# Mutating a minibinder against a Rhizobiaceae DUF995 protein

A tryptophan flanked by an arginine and a valine marks the binding site on this target, a DUF995 domain-containing protein from Rhizobiaceae. The site spans arginine-rich strands, an aspartate-bearing loop and a helix with tyrosines.

Target sequence: MRIGSKLYGAALALSLCLPMAAQGAEAAGKTEPTATPLSAYELYRIYGDKTWIWNTGAGRFVDDGRRFVAWTDDKGKQSFAEGRWVVDDLGQLCMRATWTNAEGAARASTCFGHRKIGNTIYQRRQPDGNWYVFRHASVRDDDEFGKLVPMDSVSAKARDLKQALQSQEVTRKGG

Starting minibinder, 63 residues long: MKLDPKNPEDFREAIRLLLEIAKRRKTPFLSDEDVRELFGEDISDESEFRVYNALFRLFDELE

The predicted pose of the binder on its target:
Amino acid sequence: MRIGSKLYGAALALSLCLPMAAQGAEAAGKTEPTATPLSAYELYRIYGDKTWIWNTGAGRFVDDGRRFVAWTDDKGKQSFAEGRWVVDDLGQLCMRATWTNAEGAARASTCFGHRKIGNTIYQRRQPDGNWYVFRHASVRDDDEFGKLVPMDSVSAKARDLKQALQSQEVTRKGG
Amino acid sequence: MKLDPKNPEDFREAIRLLLEIAKRRKTPFLSDEDVRELFGEDISDESEFRVYNALFRLFDELE
């Protein structure tokens, strides 16, 4: 009994892209007691109108309406997401979205915490992920921060996938 | 009579007014014009952000 199999596919793709890559590079464990959370405005400046590139997909943080759109393709198992993103003054970014694939739709919520010491930013998957360096003080090419790019490579792809899945739904139901 | 976004009572009143507008429109969408009507055209980018962010966080709580 796996109603969550659709959620499982979407959540798995998102989880694999973000936590595993960061864990291998800069395992900080706990942040220093002097680390402070990023403000909501700092997070907004980092994420707003950016595309976050993942191993098997990408997500777009649209400023207008705080919309979040995304797609994943894990060995041909495609899904797209539509929802919203939120930021707070406790350093948290959340993506609240419905993920849809050929089998159905499920809601998922994925949150990341952000803290800084000086110009170094640490990130973790909430609530219990390990802290890793998101952006070094001297920014490095392999920083997770560098996977946030200005070009929207997502909205058109997600729209096309949504249309394709809707066409399959009509055909399957005898439309 | 523009509201001051740095005054806590004005900020709270603006959020209440903007929520009433969104409720009547049956949409969480609000425009820069809606915000600037309450605070004036010279509202700072950070203050405008704070207004929108408060609204989106409230909408997030309702989901």

All structures and effects described here are computational predictions, not measurements.

The starting binder docks through helix 3. Its F49 rests against target A40, Y41 and Y44, its F56 lies on target G65 and R66, and its D60 forms a salt bridge with target R96. Each mutant is made from, and compared with, the best design so far.

## E48M

With E48M, in helix 3, the modelled interface improves greatly. The glutamate has no stable target contact, and the methionine only grazes target R66, so direct contact explains little. The binder does shift, bringing its F29 onto target R67 and G83 and taking its F56 off target G65. This new seating may be the source of the gain. E48M is carried forward.

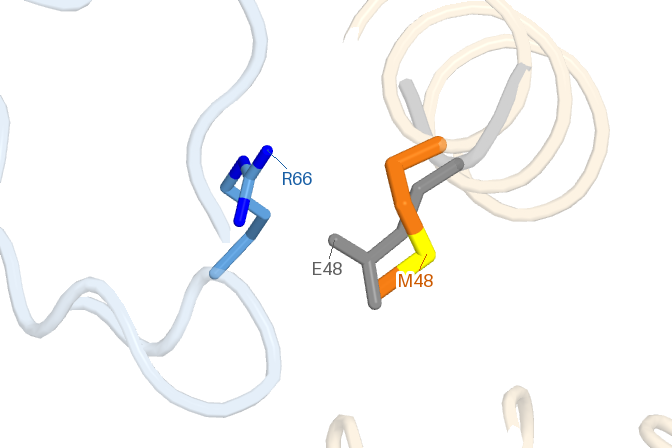
E48M beside target R66, with the old binder overlaid on the new pose, the old side chain gray, the new one orange and the target blue. These views use one predicted model apiece and draw its polar contacts as dashes; some don't hold up in repeat predictions, and the text doesn't count them.

## D32E/F56M

D32E/F56M is predicted to bind far worse. In helix 2, E32 keeps a negative charge near target D63 and D64 but loses the aspartate's hydrogen bond to the target G65 backbone. Binder F56 covers target R84, W85, V86, C94, M95 and R96, whereas M56, in a shifted pose, reaches only R66, R84 and V86. Either loss could matter.

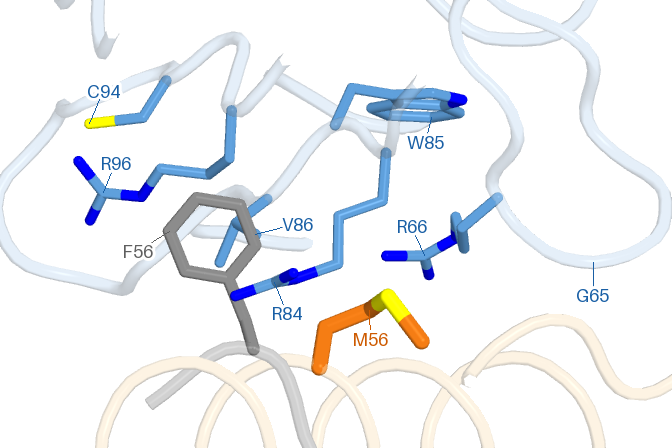
F56M among target R66, R84, W85, V86, C94 and R96.

## E46I

E46I is computed to be strongly unfavorable. This helix 3 glutamate has no persistent partner, while the isoleucine leans on target Y41. Elsewhere, however, binder F29 leaves target R84 and binder F56 leaves target C94. A new hydrophobic contact apparently need not repay the rearrangement that accompanies it.

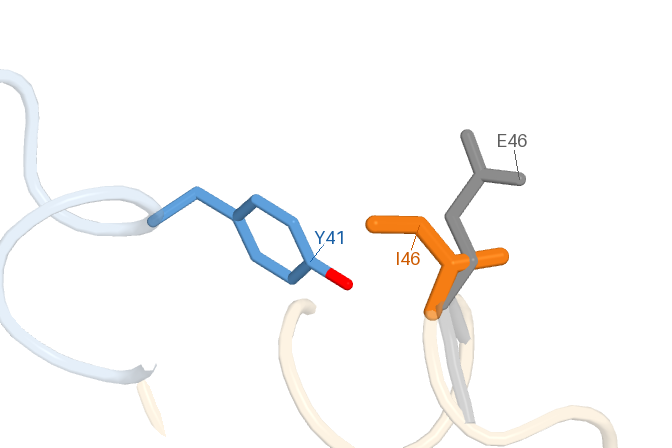
E46I beside target Y41, with the old binder overlaid on the new pose.

## F29D/D32N

The modelled interface deteriorates sharply with F29D/D32N. Binder F29 normally extends from a loop onto target R67, E82, G83 and R84, while binder D32 hydrogen-bonds to the target's acidic loop. The mutant cannot be placed reliably, so its contacts are unknown. Losing the aromatic surface is a plausible cause, but D32N may contribute.

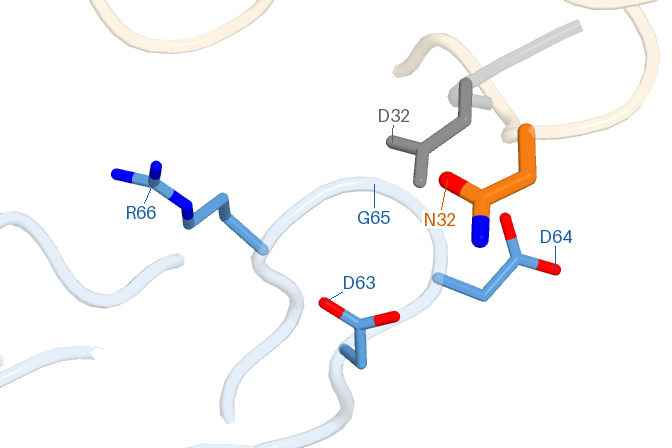
D32N near target D63, D64, G65 and R66.

## F49Y

F49Y is predicted to be severely damaging. Tyrosine adds just a hydroxyl to the ring lying against target A40, Y41 and Y44, yet no dependable pose emerges. The patch may lack the room or the hydrogen-bond partner that a polar tip needs.

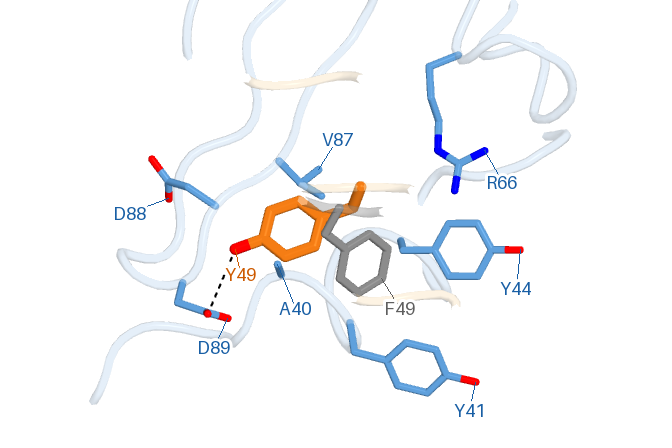
F49Y with target A40, Y41, Y44, V87 and their neighbors.

## D32R/F49I

D32R/F49I is predicted to destabilize the complex. Binder R32 replaces a like-charge pairing with a salt bridge to target D63, though the hydrogen bond to target G65 disappears. Binder I49 meets target A40, Y41 and Y44, as the phenylalanine does. Matching charges is not enough here, and the contacts do not reveal which mutation is responsible.

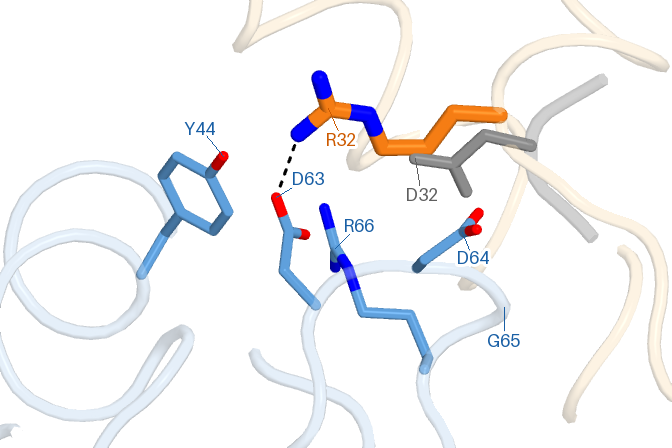
D32R with target Y44, D63, D64, G65 and R66.

## F56H/F59L

The helix 3 pair F56H/F59L is computed to be highly unfavorable. Binder L59 touches target R84, like the phenylalanine it replaces. Binder H56 gains a hydrogen bond to the target W85 backbone but gives up target C94, M95 and R96. A smaller, more polar ring probably covers these strands less well, although F59L may share the blame.

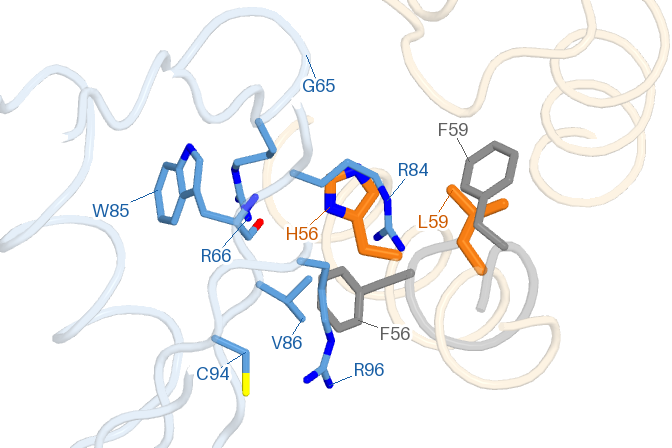
F56H/F59L against target R84, W85, V86, C94 and R96.

## D32L

D32L is predicted to be tolerated, with essentially no change. Leucine removes the charge near target D63 and D64 and retains the main-chain hydrogen bond to D64. As the pose shifts, binder Y52 and N53 gain hydrogen bonds to target G65 and R66, respectively, while binder F29 leaves target R67, G83 and R84. Gains and losses seem to cancel, and the mutation is not kept.

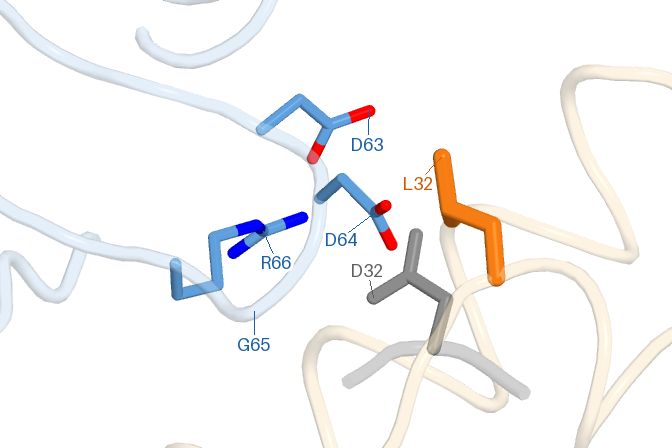
D32L beside target D63, D64, G65 and R66.

## N53R

N53R is predicted to destabilize the complex greatly. The asparagine, in helix 3, hydrogen-bonds to the backbone of target V87, and the arginine mutant has no trustworthy pose. A bond to the backbone demands a precise reach, which the much longer arginine may overshoot.

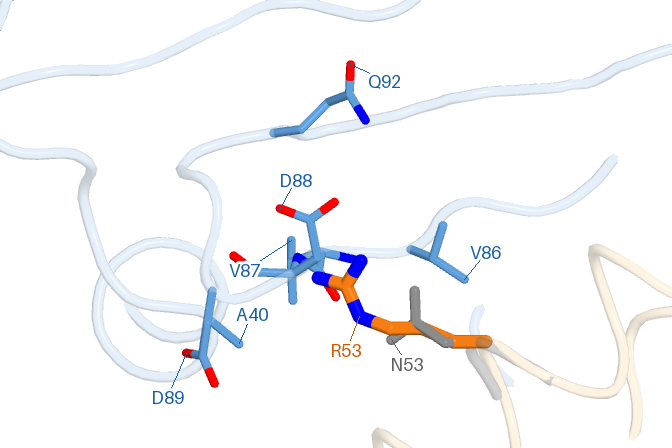
N53R overlaid on the earlier pose, near target V86, V87 and D88.

## F56Y/D60A

Much worse binding is predicted for F56Y/D60A. It adds a hydroxyl to the ring covering the target strands and removes the carboxylate that pairs with target R96 and R107. Docking is too uncertain to show new contacts, and the effects cannot be separated.

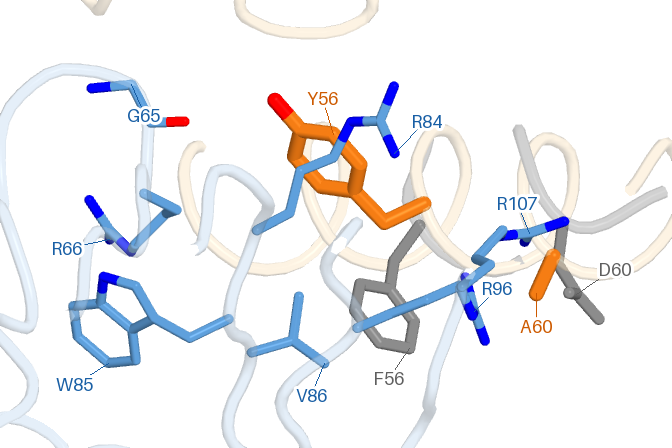
F56Y/D60A overlaid on the earlier pose, with target R84, W85, V86, R96 and R107.

## P28Q/D60L

P28Q/D60L is predicted to be advantageous. Binder loop position 28 only brushes target R84, before and after. Binder L60 forfeits the aspartate's salt bridges but still lies against target R96, whose long side chain offers nonpolar surface. Meanwhile, binder E63 gains a salt bridge to that arginine, perhaps compensating, and binder N53 settles against target V86. Neither mutation can be credited alone, and both join E48M in the best design so far.

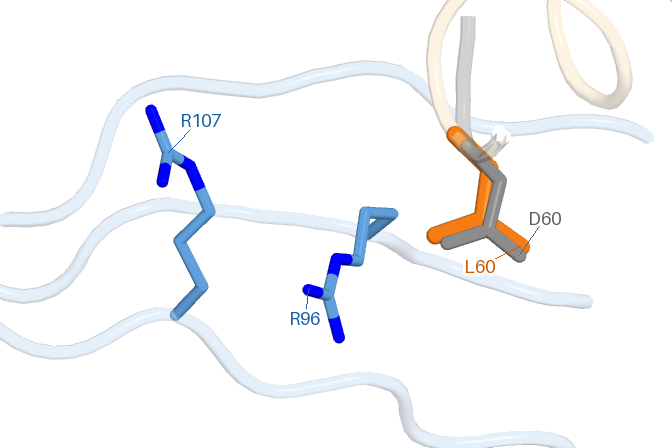
D60L beside target R96 and R107.

## F49I/E61K

With F49I/E61K, the modelled interface deteriorates markedly. Binder I49 keeps target Y41 and Y44 but loses A40 and V87. Farther along helix 3, K61 skims target R96, where the glutamate makes no lasting contact. The pose shifts, breaking the bond from binder N53 to target V87 and pulling binder F56 off target W85 and M95. These indirect losses may explain the result.

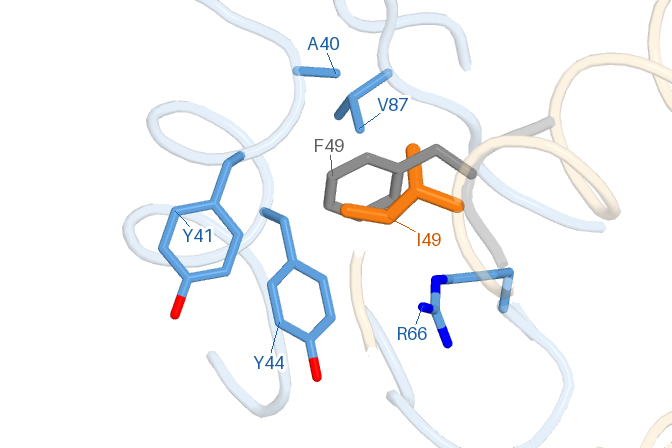
F49I with target A40, Y41, Y44, R66 and V87.

## E46I on the P28Q/E48M/D60L background

On this background, E46I is again predicted to be very damaging. The glutamate still has no regular target partner, and this time the mutant cannot be docked with confidence. The contacts do not explain the preference for glutamate.

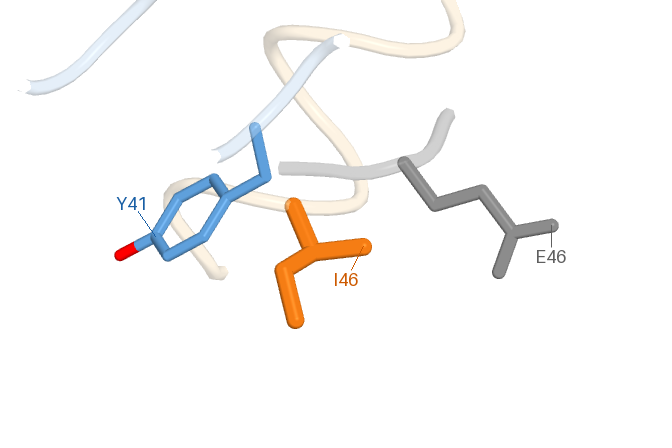
E46I near target Y41.

## D32L/F49L

D32L/F49L is computed to be very unfavorable. It replaces the aspartate bonded to target G65 and the ring against target A40, Y41, Y44 and V87, leaving no reliable pose. The earlier tolerance of D32L casts suspicion on F49L, but the background has since changed and the mutations may interact.

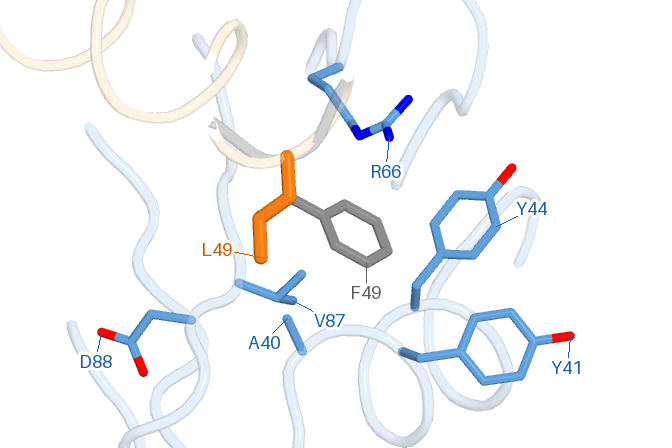
F49L overlaid on the earlier pose, near target A40, Y41, Y44 and V87.

## D32E/L60F

D32E/L60F is predicted to bind much worse. Binder E32 loses the aspartate's hold on the target loop. Where L60 meets only target R96, F60 also covers R84, V86, C94 and M95. That is the usual territory of binder F56, which moves toward target G65 and R66 as binder F29 loses strand contacts. The rings may compete for one surface, though D32E could also be costly.

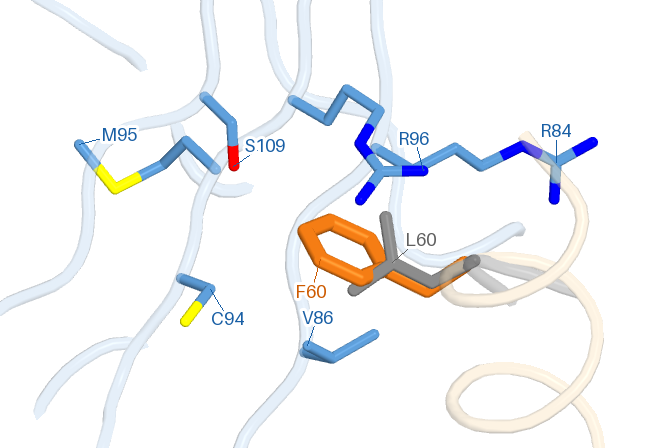
L60F with target R84, V86, C94, M95 and R96, the old binder overlaid on the new pose.

## F49I/R57Y

F49I/R57Y is predicted to stabilize the complex. Binder I49 loses target V87 but retains A40, Y41 and Y44. In helix 3, R57 has no settled contact, whereas Y57 lightly touches target V86, D88 and C94. Binder Q28, D45 and E46 also gain packing against target R84, Y44 and Y41, respectively. The earlier pairs containing F49I hint that R57Y supplies the benefit, but neither mutation is tested alone. Both are kept.

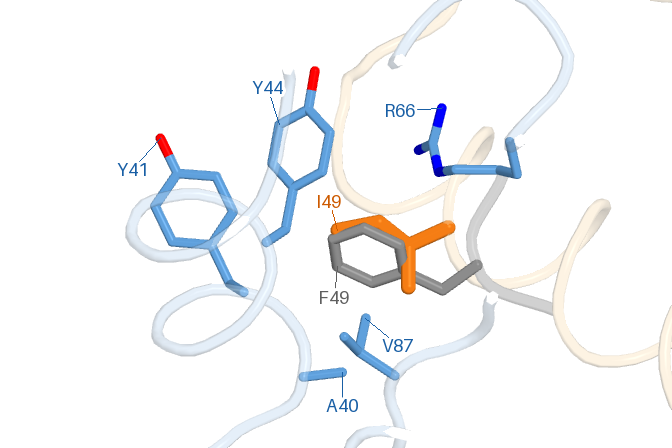
F49I among target A40, Y41, Y44, R66 and V87.

## What the predictions favor

The best design overall is P28Q/E48M/F49I/R57Y/D60L. Its interface is confidently modelled, and it is predicted to bind far better than the start.

Final sequence: MKLDPKNPEDFREAIRLLLEIAKRRKTQFLSDEDVRELFGEDISDESMIRVYNALFYLFLELE

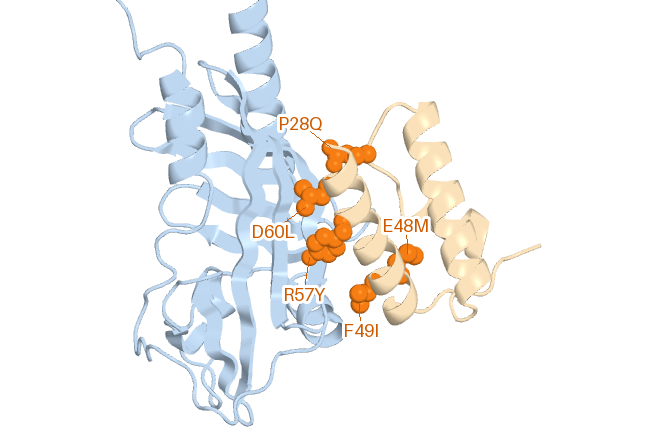
The final complex, with the target pale blue, the binder pale orange and the side chains that differ from the start as orange spheres.

The predictions favor a binder whose helix 3 spans the target's helix and strands, seated as it is after methionine enters position 48. Phenylalanine at binder position 56 covers the strands around target W85, and a short polar asparagine at 53 bonds to the target V87 backbone. Binder position 49 suits a nonpolar side chain against target A40, Y41 and Y44: phenylalanine, or isoleucine depending on the accompanying mutations.

Around this core, the target's arginines accept packing as well as opposite charge. Binder F29, F59 and L60 lie against them, Q28 adds a hydrogen bond and E63 supplies salt bridges, with Y57 at the edge of the interface. At binder position 32, no tested mutant improves on aspartate, despite the acidic loop it faces.

The predictions disfavor tyrosine at binder position 49, arginine at 53 and isoleucine at 46. Replacing binder F29 or F56, or placing phenylalanine at 60, also looks risky, though that evidence comes only from paired mutations.